Side-chain replacements in a minibinder against prefoldin subunit 1

Target, prefoldin subunit 1 from Pucciniales: MSNDQQNDEIRNILGQLQRQARDVTRELTRCRAELGHKVRVARQSSLTLTELNKLATGDIRFYQPVGKMFMLKSRTSIDDGLKTKQKSAEDDVNKLITRIKSLEAEVEANQRALKEIVRSIDMESRPV

Starting design, a 74-residue minibinder: QPPEPLEFSDEQYDKLMKVNRKAADAMKYSTSPKALKEYLKYVREAIKLSLKFAKEVTGDEKAYVNSIKELLSQ

Predicted complex (target, then binder):
Amino acid sequence: MSNDQQNDEIRNILGQLQRQARDVTRELTRCRAELGHKVRVARQSSLTLTELNKLATGDIRFYQPVGKMFMLKSRTSIDDGLKTKQKSAEDDVNKLITRIKSLEAEVEANQRALKEIVRSIDMESRPV
Amino acid sequence: QPPEPLEFSDEQYDKLMKVNRKAADAMKYSTSPKALKEYLKYVREAIKLSLKFAKEVTGDEKAYVNSIKELLSQ
């Protein structure tokens, strides 16, 4: 393998690692922002449910927005909706944490591969 | 037969939407104790207004309009 072919191959590998690092970093940033959002949704749903539970039990007629109008809806249906929203947000948080850990491992793998290539170049260029 | 919708006046609706927006803004970027306290303040105000306006429209103290923004997508 000639030095020109070896240099071209190294350049291609470095380019691939840089593109991969950029793509993973972009996705990691998106996932971290979404995680923050889902954590806030879960907390808001919990707090709102607690405040609604302070309303008197019994025949409180609950209305839900449909556009600018409000339609009658059972208290149980509204409570279930809040619990579902809270549960869905908590599930999304767990999925995002797993996704973020996977992306962080990919960043570490890319960084390790890059360091190996740079170390290989440094060792070949050093005099005895 | 379908239940009849409840309509608030434009003024009542605008007041509820302002409070709902303030609640959403309180926790837009943070879950700090200060942000949580502010969120709860506006949730409680929204519940109070919802009970007041529902009573004004229906004459029934047992009516509540769920205007909290995180519930609006339900």
């Amino acid at each position: 393998m000639s030095n020109d072919q070896q240099n071209d191959e190294i350049r291609n590998i470095l380019g691939q690692l840089q593109r991969q690092a950029r793509d993973v970093t972009r996705e990691l940033t998106r996932c971290r922002a979404e995680l923050g959002h889902k954590v806030r949704v879960a907390r808001q749903s919990s707090l709102t449910l607690t405040e609604l539970n302070k309303l008197a039990t019994g025949d409180i007629r609950f209305y839900q927005p449909v556009g600018k109008m409000f339609m009658l809806k059972s208290r149980t249906s509204i409570d279930d909706g809040l619990k579902t929203k809270q549960k869905s947000a908590e599930d999304d948080v767990n999925k995002l944490i797993t996704r973020i850990k996977s992306l962080e491992a990919e960043v570490e793998a890319n960084q390790r591969a890059l360091k190996e290539i740079v170390r290989s170049i440094d060792m070949e260029s050093r005099p005895v | 037969q379908p239940p009849e919708p409840l309509e608030f006046s434009d003024e009542q609706y605008d007041k509820l939407m302002k409070v709902n927006r303030k609640a959403a803004d309180a926790m837009k970027y943070s879950t700090s104790p200060k942000a949580l306290k502010e969120y709860l303040k506006y949730v409680r105000e929204a519940i109070k207004l919802s009970l007041k306006f529902a009573k004004e429209v229906t004459g029934d103290e047992k009516a509540y309009v769920n205007s909290i923004k995180e519930l609006l997508s339900q």

The site comprised a target helix running through R40 to L55, two strands (R61 to P65 and M69 to L72) joined by a loop, and a helical face from I78 to K85. The binder's helices lay against the first helix, while its N-terminal segment and a short C-terminal strand paired with the target's strands. All structures and binding outcomes were computational predictions, and none was measured.

Each variant was made from, and compared with, the best design so far. With Y39L, the modelled interface deteriorated, and the starting design was kept. The tyrosine, in the binder's second helix, had rested against target Q44 and L47 and hydrogen-bonded to T48. Leucine kept the first two contacts and reached R43 but lost the hydrogen bond. A broad aromatic ring may cover this stretch of helix better than a branched side chain.

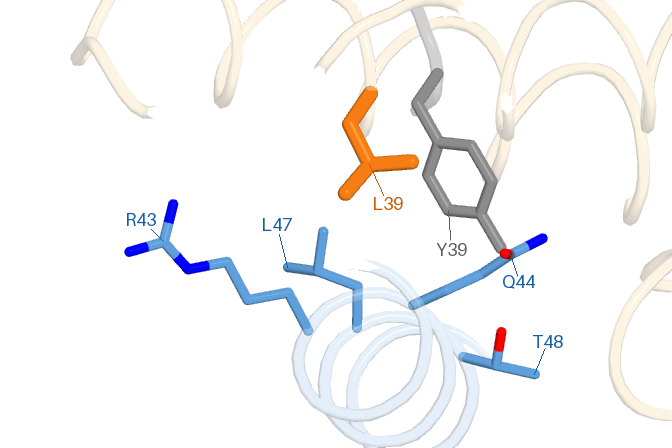
Y39L near target R43, Q44, L47 and T48, with the old side chain in gray, the new one in orange and target residues in blue. These views use one predicted model apiece and draw its polar contacts as dashes; the discussion ignores those that don't recur across predictions.

L36E gave higher predicted affinity and was carried forward. The leucine, also in the second helix, had touched only target R43. Glutamate kept that contact, added a salt bridge to the arginine and reached target L47, as did binder M27. A flexible, polar side chain plausibly suited this charged neighbourhood better.

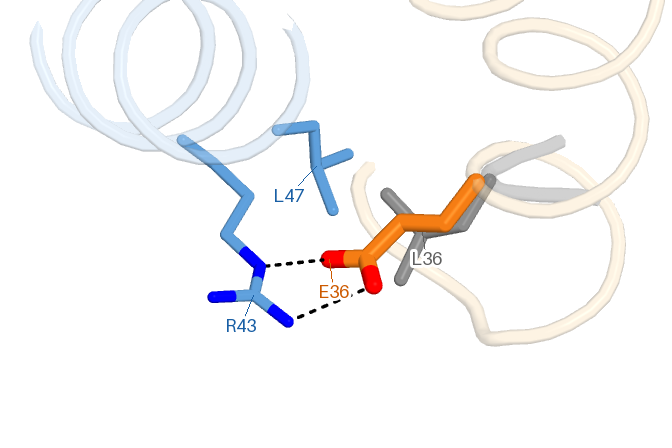
L36E with target R43 and L47.

L6T+E7M+A63I left the modelled interface essentially unchanged and was not retained. In the N-terminal segment, threonine kept the backbone hydrogen bond to target F70 but lost the leucine's contact with Y63, and methionine leaned against target K68. Isoleucine, in the binder's strand, met target Y63, which alanine had only grazed. Gains and losses may have cancelled.

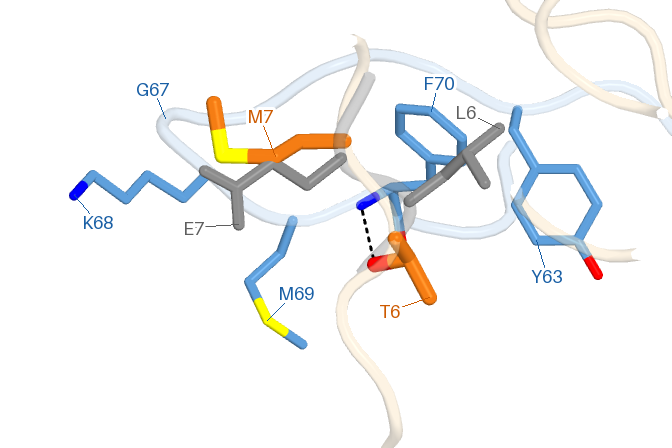
L6T and E7M with target Y63, K68, M69 and F70.

Predicted affinity was about the same with S67I, so serine stayed. Just beyond the binder's strand, it had only brushed target P65, whereas isoleucine reached target F70. This extra hydrophobic contact brought no evident benefit.

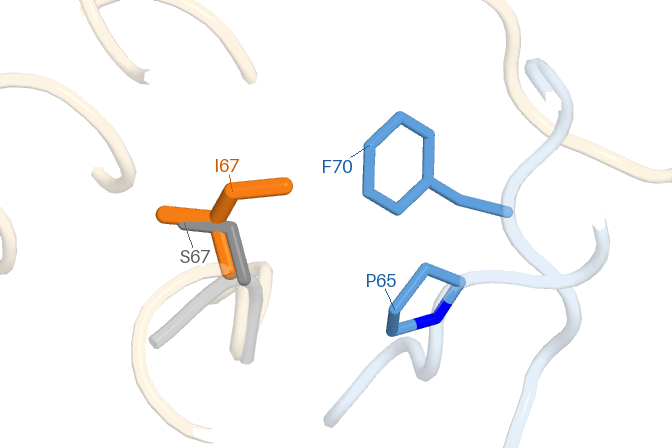
S67I with target P65 and F70.

The pair L40M+R44S made little difference to the modelled interface and was set aside. In the second helix, methionine reproduced the leucine's contacts with target L47 and E51. Serine gave up the arginine's salt bridge to target E51, but also removed a positive charge close to target K54, which may have offset the loss.

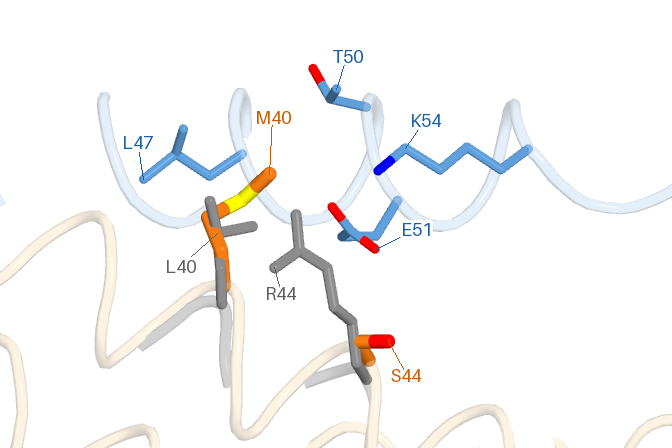
L40M and R44S with target L47, E51 and K54.

The modelled interface improved with P5K+Y39F+N66V, which became the best design so far. Lysine lay against target M69 and M71, as proline had, and binder E4 gained a backbone hydrogen bond to target L72. Phenylalanine kept the ring against target Q44 and L47 without the tyrosine's hydrogen bonds, suggesting that the hydroxyl was dispensable. Valine lost the asparagine's hydrogen bond to target Q64 but preserved the strand pairing with Y63 and the contact with I78. Its nonpolar, β-branched side chain should suit a strand in hydrophobic surroundings, although the three contributions could not be separated.

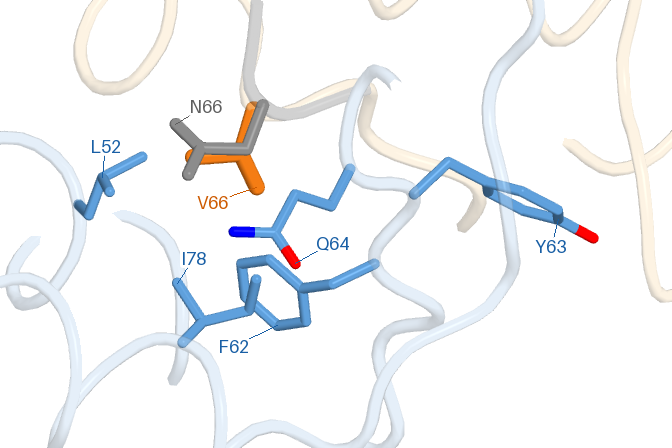
N66V with target L52, F62, Y63, Q64 and I78.

For A24L+Y64L, predicted affinity was higher, and both replacements were adopted. Position 24, in the first helix, stayed at the fringe of target Q44. Leucine at strand position 64 kept the backbone bonds to target R61 and Y63 and the contact with F62, but no longer reached L55. Binder V66 now met target L52, and binder L6 and A63 gained contacts with target F70 and Y63, respectively. The smaller side chain may have let the strand settle closer, but neither replacement was tested alone.

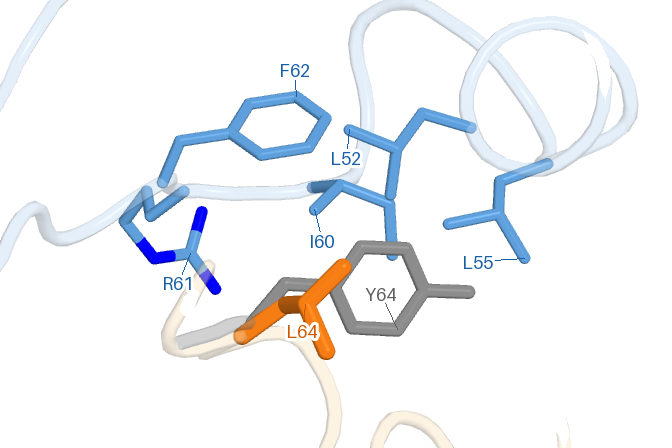
Y64L with target L52, L55, R61 and F62.

K5R+R44K+L72W produced no clear change in predicted affinity and was not kept. Arginine matched the lysine's contacts with target M69 and M71, and K44 still touched target E51 without a salt bridge. Near the binder's C-terminus, tryptophan extended the leucine's footprint on target Q64 and L82 to P65, I78 and G81, with no net gain.

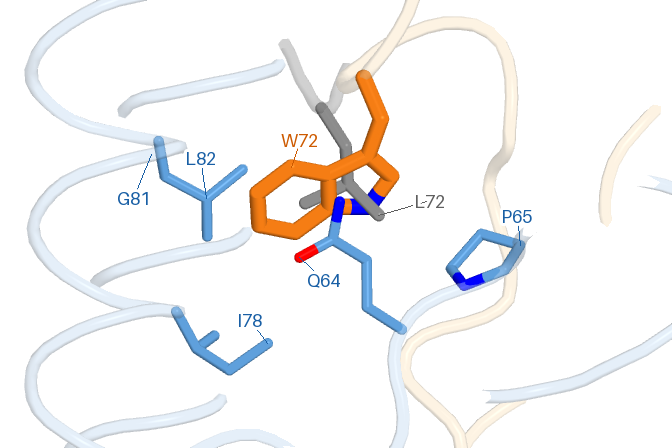
L72W with target Q64, P65, I78, G81 and L82.

With K69G the modelled interface held roughly steady, and lysine was retained. This residue of the binder's tail had lain against target P65 and hydrogen-bonded to the backbone of G67. Glycine made no lasting contact, and binder L71 and L72 lost contacts too, suggesting that these tail interactions contributed little.

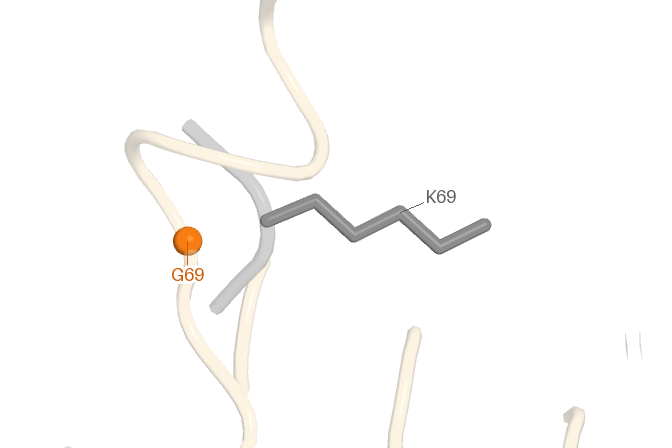
K69G, with the old binder laid onto the new pose and no target residue close enough to be drawn.

Predicted affinity was much lower for L40F+R44L+E70F, which was discarded. F40 touched target E51 but lost the leucine's contact with L47, and L44 gave up the salt bridge and hardly reached E51. In the tail, the new phenylalanine met target P65 while neighbouring contacts shifted. Since serine and lysine had been tolerated at position 44, the missing salt bridge alone was an unlikely cause.

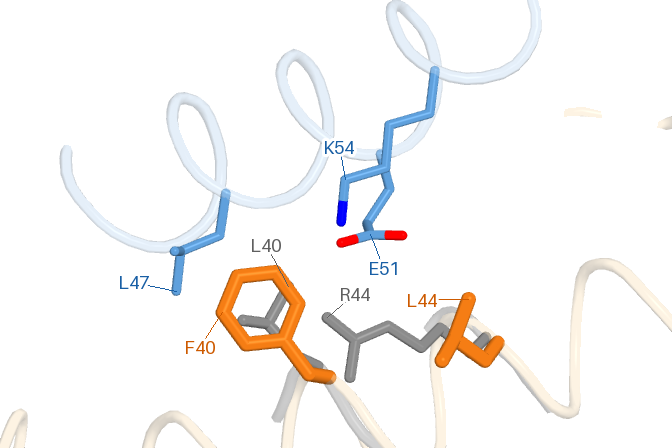
L40F and R44L with target L47, E51 and K54.

L6I+E36R+V43L had no appreciable effect on predicted affinity and was not adopted. Isoleucine kept the backbone bond to target F70 but lost side-chain contact with it, while L43, in the second helix, added target T48 to its contact with E51. R36 still lay against target R43 and L47, but with like charges in place of the salt bridge. Unless the other replacements compensated, the earlier benefit of glutamate may have owed more to reach and polarity than to negative charge.

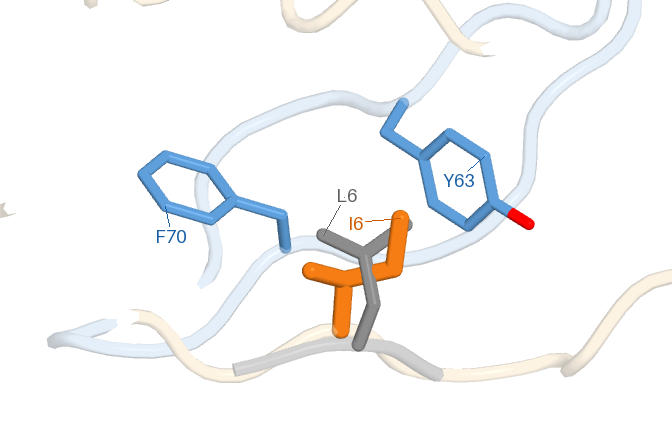
L6I with target Y63 and F70.

The modelled interface deteriorated sharply with L40F+L71H, and this variant was dropped. F40 kept the contacts with both target L47 and E51 this time. Histidine lost the leucine's contact with target Q44, and binder L72 came away from target Q64 and L82. Both variants containing L40F had fared poorly whereas methionine was tolerated, so a rigid ring may fit badly here, although it was never tested alone.

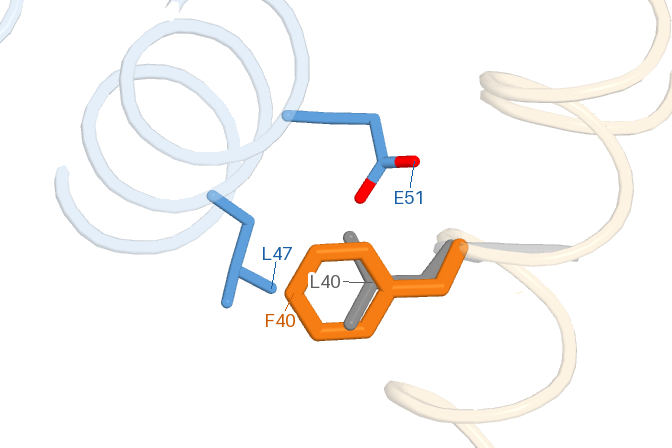
L40F with target L47 and E51.

V66N+S67A lowered predicted affinity and was rejected. The restored asparagine kept the strand pairing with target Y63 and the contact with I78, but lost the valine's contacts with L52 and F62. Alanine, like serine, only skimmed target P65. As position 67 had also accepted isoleucine, the likelier cause was a polar amide in the hydrophobic patch around position 66.

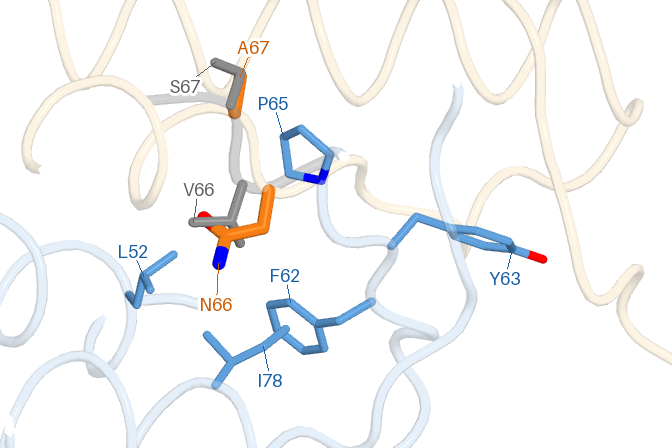
V66N and S67A with target L52, F62, Y63, P65 and I78.

P3L left predicted affinity about where it was, and proline remained. Both residues, near the binder's N-terminus, hydrogen-bonded to target Y63 through their backbone, an interaction that need not depend on the side chain.

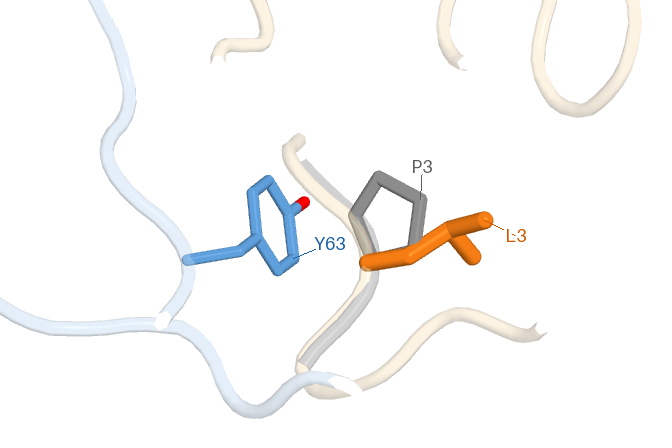
P3L with target Y63.

With Y13F+V65R, predicted affinity fell steeply, and neither replacement was kept. In the first helix, phenylalanine preserved the tyrosine's contacts with target K68 and F70. Arginine, in the strand, touched target Y63 as well as F70, but binder L6, A63 and V66 lost contacts with target F70, Y63 and I78, respectively. A long, charged side chain may have disturbed the packing around these aromatic rings, though a role for the lost hydroxyl could not be excluded.

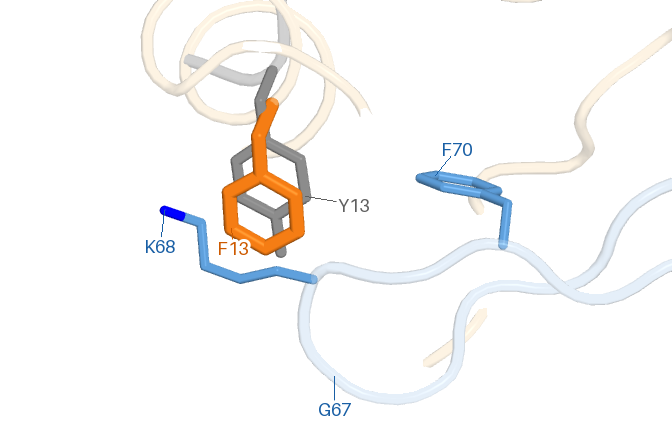
Y13F with target G67, K68 and F70.

F8D caused a large deterioration in the modelled interface and was discarded. The phenylalanine, just ahead of the binder's first helix, had lain against target F70. Aspartate still touched F70 and reached K68, but binder E7 and Y13 lost contacts with target M69 and K68, respectively. Exchanging an aromatic partner for a small, charged group probably weakened the hydrophobic cluster around target F70.

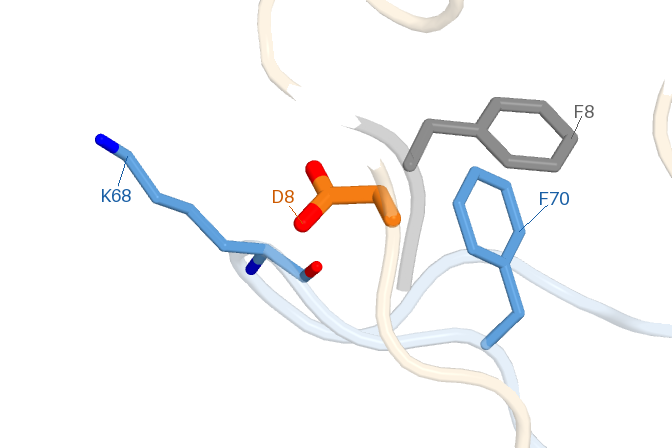
F8D with target K68 and F70.

Predicted affinity was lower with R44Y, so arginine stayed. Tyrosine remained against target E51 and exchanged the salt bridge for a hydrogen bond, while two tail contacts were lost. The contacts did not readily explain the decline, since serine had been tolerated with less contact. Bulky, less polar side chains may be ill-suited between target E51 and K54.

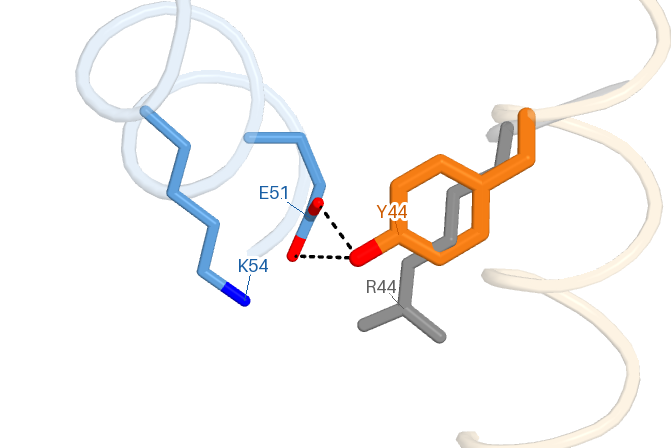
R44Y with target E51 and K54.

D10K+L72F left the modelled interface much as before and was not carried forward. In the first helix, lysine lost the aspartate's salt bridge to target K68 and made no stable contact. Phenylalanine added target P65 and I78 to the leucine's contacts. As with tryptophan, a wider footprint gave no net gain, although the lost salt bridge could have masked one.

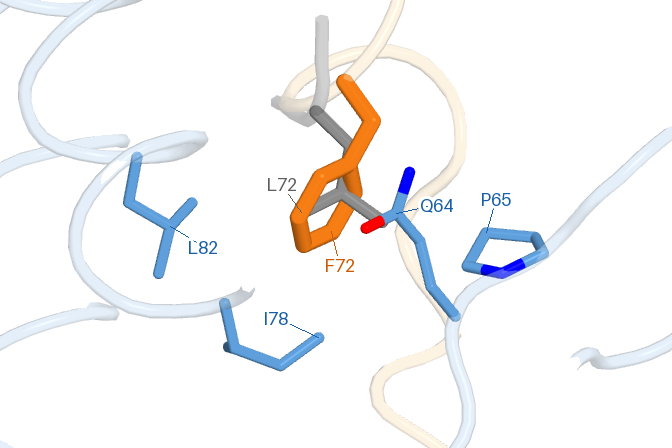
L72F with target Q64, P65, I78 and L82.

The best design overall carried P5K+A24L+L36E+Y39F+Y64L+N66V. Its interface was modelled with confidence, and its predicted affinity was much higher than that of the starting design.

Final design: QPPEKLEFSDEQYDKLMKVNRKALDAMKYSTSPKAEKEFLKYVREAIKLSLKFAKEVTGDEKALVVSIKELLSQ

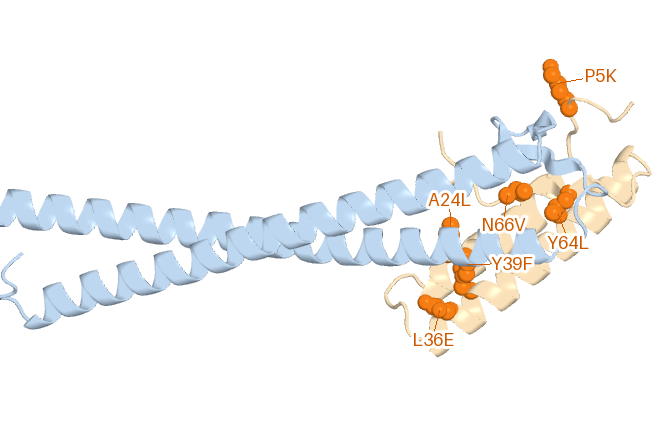
The final complex, with the target in pale blue, the binder in pale orange and side chains that differ from the start as orange spheres.

The predictions favored a binder that paired with both target strands, through backbone bonds from positions 4 and 6 on one side and 62, 64 and 66 on the other, and covered the neighbouring hydrophobic residues. The preferred arrangement placed an aromatic F8 and a compact V65 against target F70, with L64 against target F62 and V66 among target L52, F62 and I78. Along the target helix, the predictions favored a long, polar side chain at binder position 36, an aromatic ring at 39, leucine or methionine at 40, and arginine, lysine or serine at 44. Binder positions 3, 67, 69 and 72 were permissive, and extra bulk at 67 or 72 brought no clear gain. The replacements to avoid were aspartate at 8, leucine at 39 and tyrosine at 44. Phenylalanine at 40, arginine at 65 and asparagine at 66 also appeared unfavorable, with less certainty because each was tested alongside other changes.